# Designing an antibody Fv against an Ig-like domain-containing protein

Target sequence: GDSVTQTEGVVTLPEKASLTLKCTYQSSYSGFLLWYVQYQNKELEMLLKSSLGNQKVTSRGFEATHISSDSSFHLQKSSGQTSDSAVYYCALSDK

Starting Fv, numbered sequentially along each chain: VH: QVQLQESGPGLVKPSQTLSLTCSFSGFSLPRLWVSLGWIRQPSGKGLEWLAHIDFVNEKDYNPSLKSRLTISKDTSKNQVSLKITSVTAADTAVYFCAHLRSMTLDRRYWGQGTLVTVSS VL: DIQMTQSTSSLSASVGDRVTITCRASQSISNMLNWYQQKPGKAVKLLIYYASNLGSGVPSRFSGSGSGTDYTLTISSLQQEDFATYFCQQHDSSPLTFGQGTKLEIK

Structure prediction before any mutation:
């Protein structure tokens, strides 16, 4: 069956620290990869959704690239803030 | 164990508003990045998708019915609701709640359905 | 809207038979097709997703094939519990649409 594996999603981030969270998947078809974020005491928010062209996507200073040859959609932010401390979830979705 | 259960009024008079609730259990929030939605089946007819809502409150509606439909969620109660305004006999159907998109792509869960009859 | 057509509304078969059920889309849907099983009083069950992948917990006698506009569900050796109604459903574009269903009955 299909699966998504990510490294630790719970992040406590110091000011100006970089953030990298890995996400890999196994799937028999091409779908969308997504990153969601949940700030303390808030509902989940969509952070990033992969493009069909395997191009970099960005939002709120975060970036990720869907690399289909590696089956990956790693999340990065080069200069984070303490307000970026949250729980991050990677997911695979249909069109 | 994932469970979806529909709740509805059973009988609704024409021109009134039909209200449906889907209660769900048996899965954690990190596994629910997908939409829950509504599908109906009139007696002896095919399935018709009505609407879905995801857990970040993005909504999609069947365009042929959009003016009469409102979908909403209450995450504290694990519920998704649908309202259909100005009902007629054509709205008589079994109404199903279902996972329409799922992080676990090899699983789609449906409720057992609830019959709603529109009759004067 | 993408119309999904199941040309056979009812099909009679015996236990042990190989059964095929077809579904045609009004335009190419790029394998964005699910197959579902419906029994009275029971929750609808996913059988096949993305045209050919077996759903979780689904017996290996079920398989899906096809591409573009033409898709099939195959039951390689029919069992007593397989008598049900089968629907295809596309998810390539909104609105999500279903075939009319094929009822599989005991001969």
């Amino acid at each position: 069956g299909d699966s998504v594996t990510q490294t630790e999603g719970v992040v406590t981030l110091p000011e100006k620290a970089s953030l990298t969270l890995k996400c890999t998947y196994q799937s028999s078809y091409s779908g969308f990869l997504l990153w969601y974020v949940q700030y303390q005491n808030k509902e989940l928010e969509m952070l990033l959704k992969s493009s069909l062209g395997n191009q970099k996507v960005t939002s709120r200073g975060f970036e990720a690239t869907h690399i289909s040859s590696d089956s990956s959609f790693h999340l990065q932010k080069s200069s984070g803030q303490t307000s970026d401390s949250a729980v991050y979830y990677c997911a695979l979705s249909d069109k | 164990q994932v469970q979806l259960q529909e709740s509805g009024p059973g009988l609704v008079k024409p021109s009134q508003t039909l209200s449906l609730t889907c209660s769900f259990s048996g899965f954690s929030l990190p596994r629910l990045w997908v939409s829950l939605g509504w599908i109906r089946q009139p007696s002896g007819k095919g399935l018709e998708w009505l609407a879905h809502i995801d857990f970040v409150n993005e909504k999609d509606y069947n365009p042929s019915l959009k003016s009469r439909l409102t979908i909403s969620k209450d995450t504290s109660k694990n519920q998704v609701s649908l309202k259909i305004t100005s009902v007629t006999a054509a709205d008589t159907a079994v109404y199903f709640c279902a996972h329409l998109r799922s992080m676990t792509l090899d699983r789609r869960y449906w409720g057992q359905g609830t019959l709603v009859t529109v009759s004067s | 809207d993408i119309q999904m057509t199941q040309s056979t509304s009812s099909l009679s078969a015996s236990v042990g038979d190989r059964v095929t059920i077809t579904c045609r889309a009004s335009q190419s849907i790029s394998n964005m097709l699910n197959w579902y099983q419906q029994k009275p009083g029971k929750a609808v069950k996913l059988l096949i997703y993305y045209a050919s992948n077996l759903g979780s917990g689904v017996p290996s006698r079920f398989s899906g094939s096809g591409s573009g506009t033409d898709y099939t569900l195959t039951i390689s050796s029919l069992q007593q519990e397989d008598f049900a109604t089968y629907f295809c459903q596309q998810h390539d574009s909104s609105p999500l649409t279903f075939g009319q269903g094929t009822k599989l009955e005991i001969k």

All structures here are computer models, so every effect on binding is a prediction rather than a measurement.

## Heavy CDR-H3 and the light-chain loops

The first candidate changes heavy S to G at position 102 and heavy R to K at position 108, and it is predicted to bind better than the start. The start has no reliable placement on the target. Now both CDR-H3 residues engage target D94, heavy G102 through a backbone hydrogen bond and heavy K108 through a salt bridge. Glycine may let the loop approach this carboxylate, although neither edit is tested alone. This becomes the current lead.

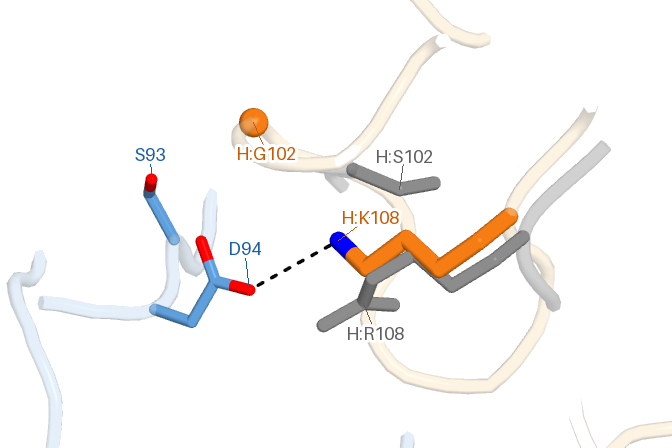
Heavy S to G at position 102 and R to K at position 108, with old side chains gray, new ones orange, and target S93 and D94 blue. The close-ups each come from a single predicted structure, whose polar contacts are dashed; the discussion ignores those that don't recur across predictions.

Changing heavy M to Y at position 103 and light H to L at position 91 gives a candidate predicted to bind worse. In the current lead, heavy M103 rests against target A91, while light H91 in CDR-L3 grazes target D94 and K95. The edited complex is too uncertain to show which change is responsible, and neither is kept.

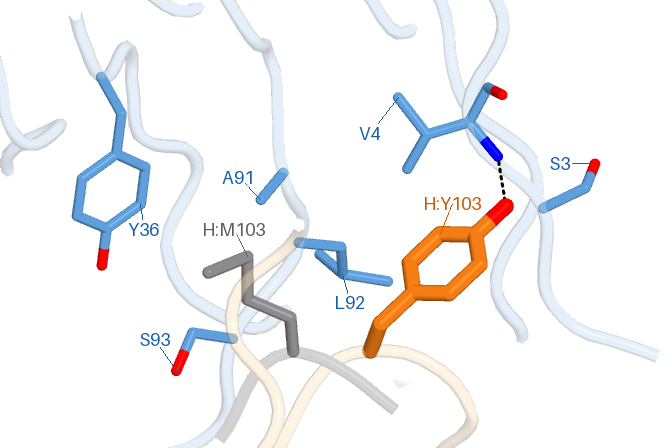
Heavy M to Y at position 103, near target V4, A91 and L92.

With heavy R to Y at position 101 and light Y to I at position 50, the Fv is predicted to bind worse than the current lead. Heavy R101 only brushes target D94 and K95, whereas light Y50 in CDR-L2 lies against target Y29. Losing that aromatic pairing may matter, but no dependable arrangement emerges to confirm it.

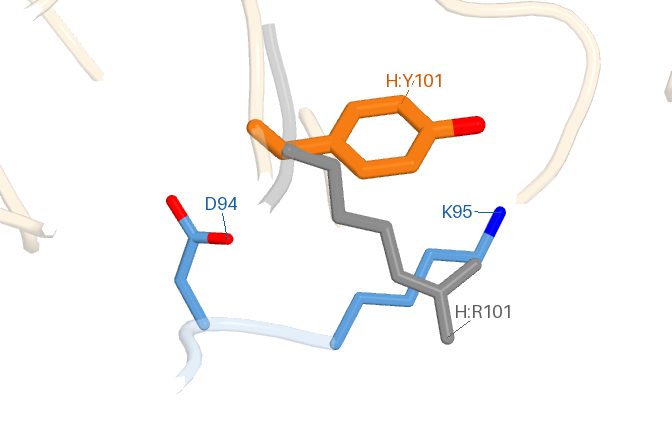
Heavy R to Y at position 101, beside target D94 and K95.

The next candidate, heavy R to L at position 101 with light Y to Q at position 50, is also predicted to bind worse. It removes the same charge and the same ring, and its placement is likewise unresolved. The current lead stands.

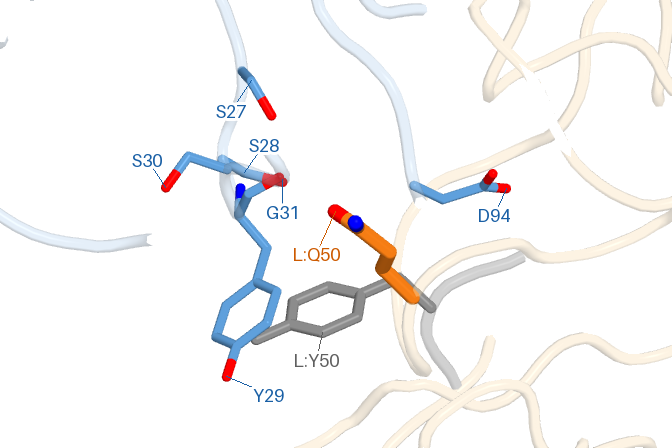
Light Y to Q at position 50, near the target loop around Y29.

Heavy R to D at position 101 together with heavy L to Y at position 105 is predicted to bind far worse. Heavy L105 nestles among target D2, Y29 and D94 in the current lead. Tyrosine could crowd that space, and aspartate could repel target D94, but the model gives no trustworthy new contacts.

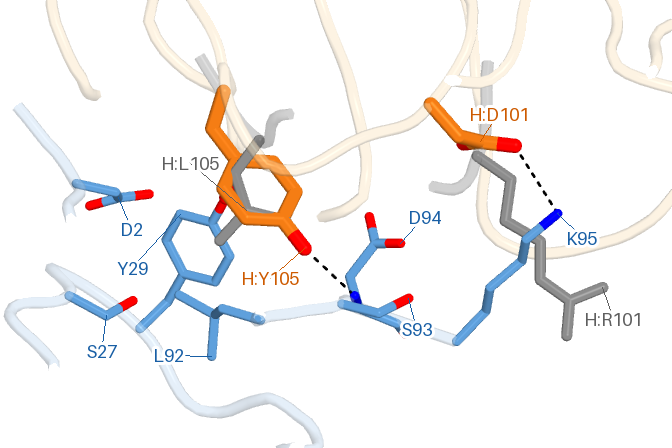
Heavy R to D at position 101 and L to Y at position 105, with target D2, Y29, D94 and K95.

When heavy G to D at position 102 accompanies light H to D at position 91, the candidate is predicted to bind far worse. The original residues both meet target D94, the glycine by hydrogen bonding and the histidine only lightly. Placing acids beside an acid plausibly explains why no convincing complex results.

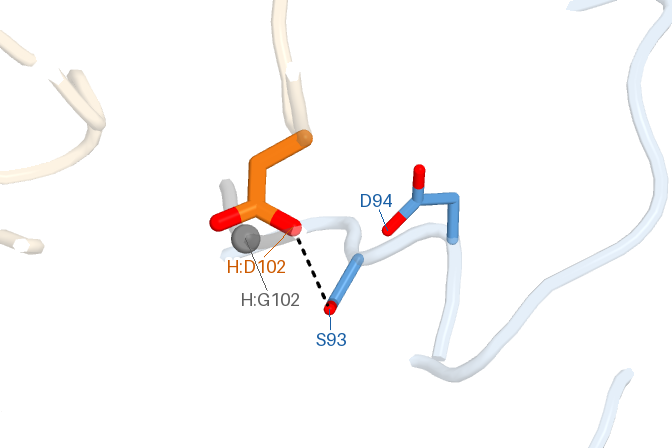
Heavy G to D at position 102, beside target S93 and D94.

## Heavy CDR-H2 and the contacts around target D94 and K95

A candidate with heavy F to Y at position 55 and heavy K to L at position 108 is predicted to bind far worse. Heavy F55 in CDR-H2 merely skims target L44, while heavy K108 supplies a salt bridge to target D94 that leucine cannot make. The missing charge is a likely cost, though the new arrangement is uncertain.

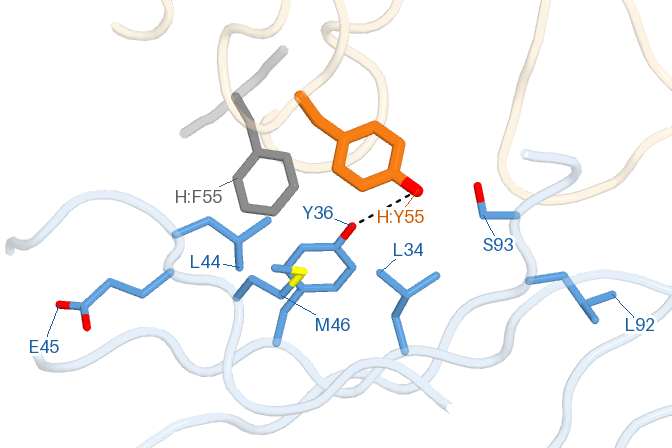
Heavy F to Y at position 55, near target Y36, L44 and M46.

Pairing heavy F to P at position 55 with light S to D at position 94 yields an Fv predicted to bind better. Heavy P55 sits against target Y36, and light D94 forms a salt bridge with target K95, where serine had no lasting contact. Other contacts shift: target K95 loses its packing with light M32 and its salt bridge with light D92, and lies near the like charge of heavy R101. The gains apparently outweigh these costs, and both edits enter the current lead.

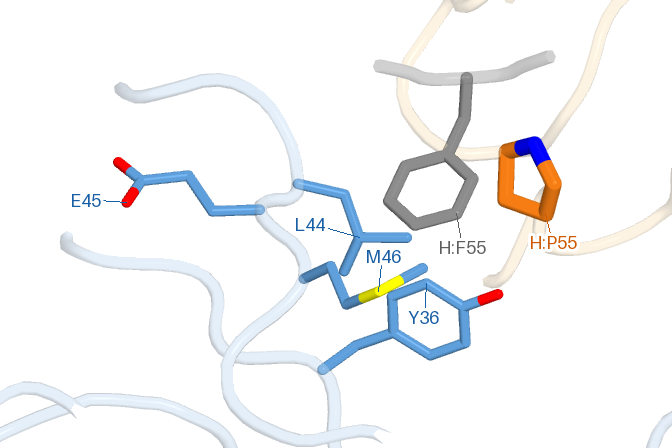
Heavy F to P at position 55, with target Y36, L44, E45 and M46.

Light Y to H at position 50 plus light D to G at position 94 is predicted to bind about as well as the current lead. Histidine preserves ring packing against target Y29. Glycine gives up the salt bridge to target K95, suggesting that this particular bridge is dispensable. Neither edit is carried forward.

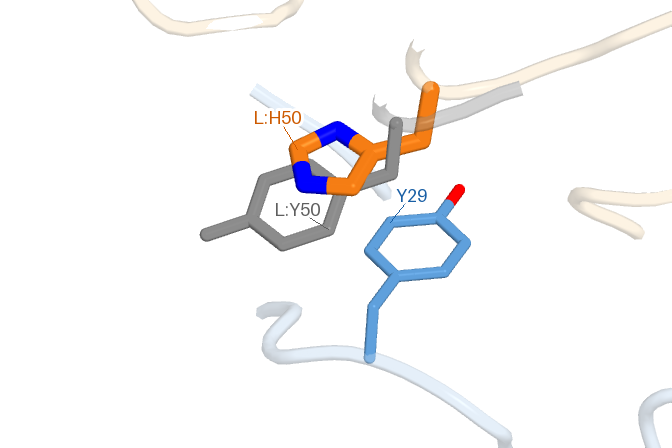
Light Y to H at position 50, beside target Y29.

Predicted binding is also essentially unchanged by heavy R to S at position 31 with heavy K to R at position 108. Neither residue at heavy position 31, in CDR-H1, holds a steady contact here, and heavy R108 retains the salt bridge to target D94. Either positive side chain seems to serve, and the current lead stays.

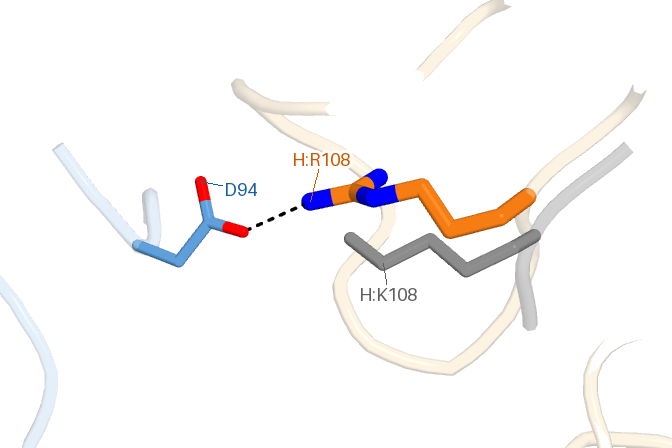
Heavy K to R at position 108, beside target D94.

## Heavy CDR-H1 and the target's strands

A single edit, heavy L to S at position 32, is predicted to make the Fv bind better. Leucine has no persistent contact, and serine only grazes target Y36. However, neighboring heavy W33 gains packing against target L34 and M46, while heavy V56 leaves target Y36 and light N53 loses a hydrogen bond to target S28. The smaller residue probably helps indirectly, letting tryptophan settle onto hydrophobic side chains. This candidate becomes the current lead.

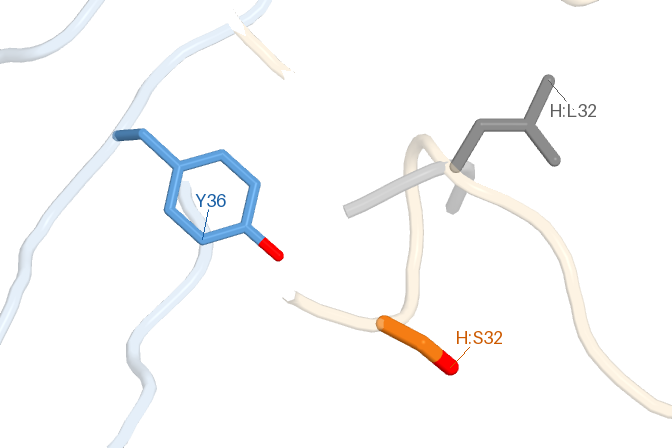
Heavy L to S at position 32 near target Y36, with the old binder overlaid on the new pose.

The candidate carrying heavy W to F at position 33 and heavy M to F at position 103 is predicted to bind worse. Heavy W33 spans target L34, Y36, M46 and A91, whereas the smaller ring meets target Y36, L44 and Y89. Heavy M103 contacts target V4 and shares a backbone-to-backbone hydrogen bond with target L92; phenylalanine trades both for packing against target A91. New contacts from heavy V56 to target Y36 and heavy D60 to target K95 apparently do not compensate.

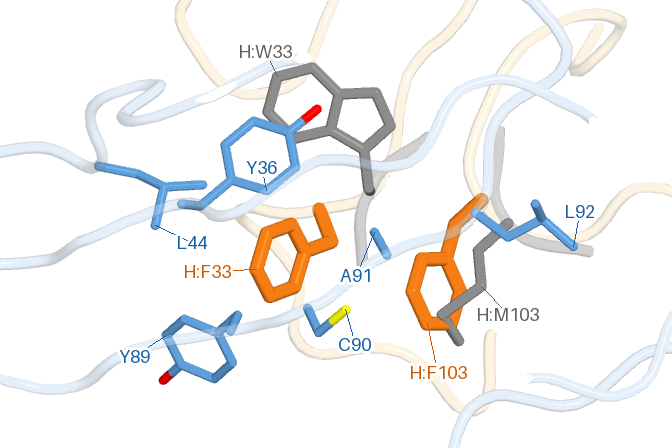
Heavy W to F at position 33 and M to F at position 103 near target Y36, Y89 and A91, with the old binder overlaid on the new pose.

Heavy L to R at position 29, again with heavy M to F at position 103, is predicted to bind worse too. Arginine exchanges a faint contact with target L44 for packing against target Y89, and heavy F103 repeats its earlier trade. Heavy R31 loses target Y89, and heavy W33, though unedited, slides from target L34 and M46 to L44 and Y89. This recurring shift suggests that the ring's location matters. The current lead is retained.

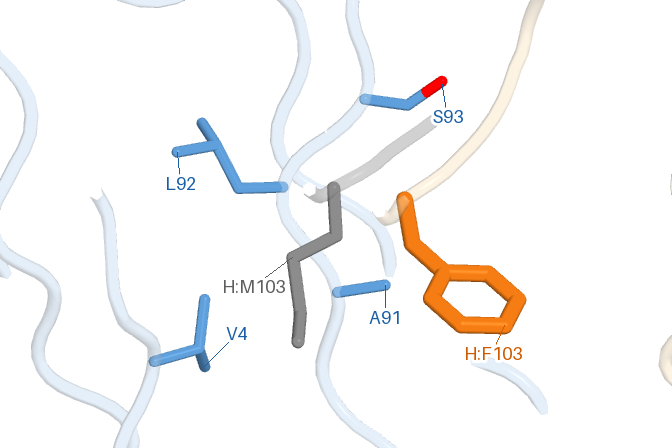
Heavy M to F at position 103, with target V4, A91 and L92.

## The target's C-terminus and the surrounding loops

With heavy R to Q at position 101 and light M to I at position 32, the candidate is predicted to bind better. Heavy R101 lies against target K95, positive beside positive, whereas neutral glutamine hydrogen-bonds to that residue's backbone. In CDR-L1, light I32 touches target K95 less than methionine does, and light H91 gains packing against target D94. Relief of repulsion is plausible, but the edits are not separated. Both join the current lead.

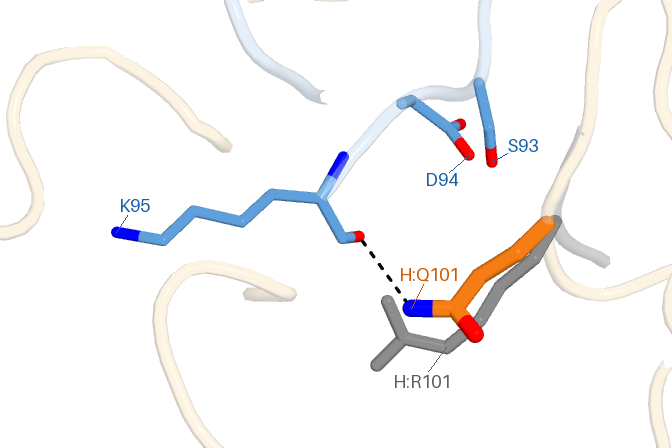
Heavy R to Q at position 101, beside target S93, D94 and K95.

Combining light N to P at position 53 with light D to Y at position 92 gives an Fv predicted to bind far worse. Light position 53 brushes target S28 either way. Light D92, which again forms a salt bridge with target K95 in the current lead, gives way to a tyrosine with no stable contact. Heavy Q101 and light H91 lose their hydrogen bonds to the target K95 backbone, and heavy M103 leaves target V4. Light D94 picks up a salt bridge to the lysine, but seemingly cannot replace this network.

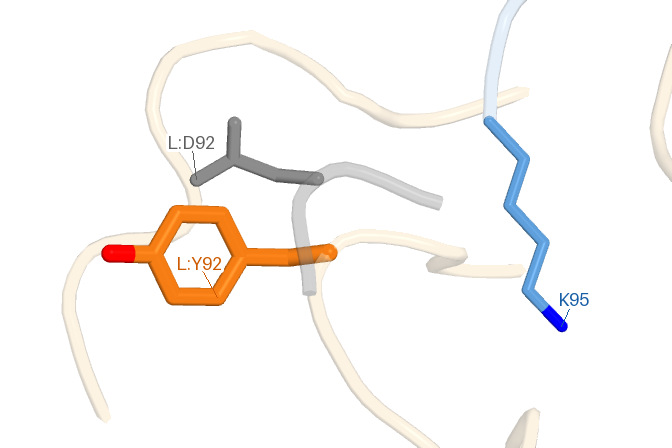
Light D to Y at position 92, beside target K95.

Heavy W to F at position 33 with heavy Q to R at position 101 is predicted to bind worse. Phenylalanine again exchanges target L34 and M46 for L44 and Y89. Heavy P30 loses its hold on target Y36 and Y89, although heavy P55, V56 and L105 gain packing. Arginine keeps the hydrogen bond to the target K95 backbone, so any cost from it may lie in its charge. Neither edit is kept.

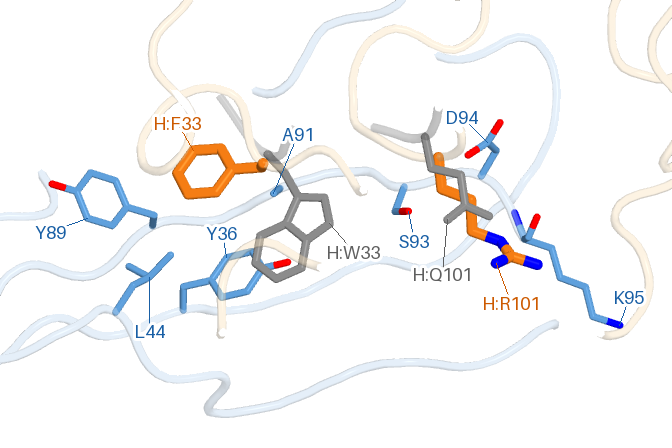
Heavy W to F at position 33 and Q to R at position 101, with target Y36, L44, Y89 and K95.

After heavy G to D at position 102 and heavy L to I at position 105, the Fv is predicted to bind far worse. In the current lead, heavy G102 hydrogen-bonds to target D94, and heavy L105 rests against target D2 and D94. The candidate cannot be placed reliably, echoing the earlier aspartate at heavy position 102, although isoleucine's branching may contribute.

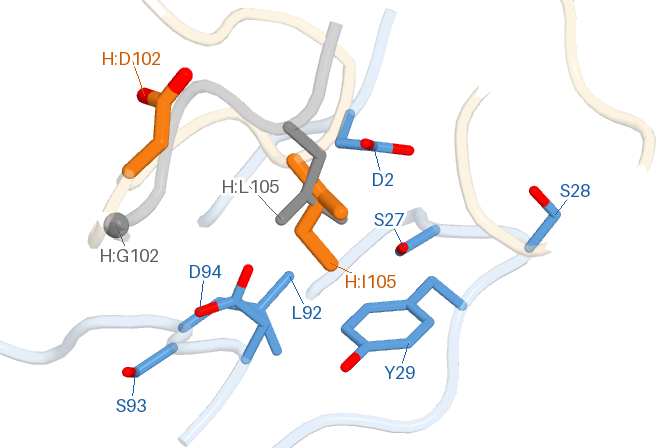
Heavy G to D at position 102 and L to I at position 105, near target D2, Y29 and D94.

## The whole interface

The best design is the candidate that adds heavy Q101 and light I32, carrying forward heavy S32, P55, G102 and K108 and light D94. Its interface is modeled with confidence, and it is predicted to bind far better than the start.

Final sequence: VH: QVQLQESGPGLVKPSQTLSLTCSFSGFSLPRSWVSLGWIRQPSGKGLEWLAHIDPVNEKDYNPSLKSRLTISKDTSKNQVSLKITSVTAADTAVYFCAHLQGMTLDRKYWGQGTLVTVSS VL: DIQMTQSTSSLSASVGDRVTITCRASQSISNILNWYQQKPGKAVKLLIYYASNLGSGVPSRFSGSGSGTDYTLTISSLQQEDFATYFCQQHDSDPLTFGQGTKLEIK

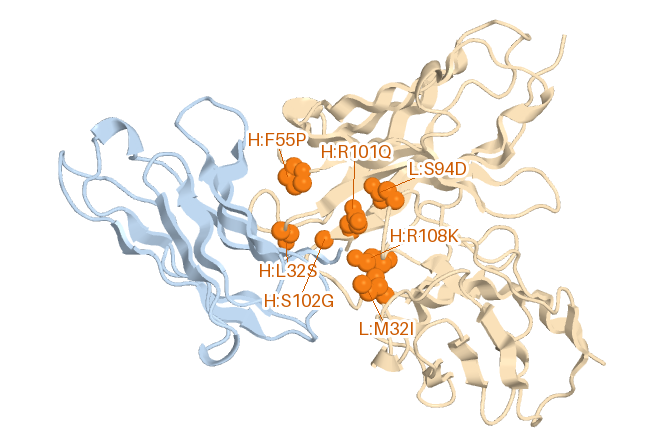
The final complex, with the target pale blue, the binder pale orange, and side chains that differ from the start as orange spheres.

The predictions favor a binder that complements the charges at the target's C-terminus. Target D94 is best met by a positive side chain at heavy position 108 and glycine at heavy position 102, with heavy L105 packed alongside. Target K95 suits an acid at light position 92 and hydrogen bonds to its backbone from heavy Q101 and light H91.

Across the strands, the models favor the broad ring of heavy W33 over target L34, Y36, M46 and A91, a small serine next to it, and flexible heavy M103 against target V4 and L92. Heavy P30 and R31 add backbone hydrogen bonds to target Y36, and heavy V56 covers target L44 through M46.

The changes to avoid are acids at heavy positions 101 and 102, loss of charge at heavy 108 or light 92, aromatic rings at heavy 103, and a smaller ring at heavy 33. Each of these warnings comes from paired edits, so the share belonging to any one residue remains an inference.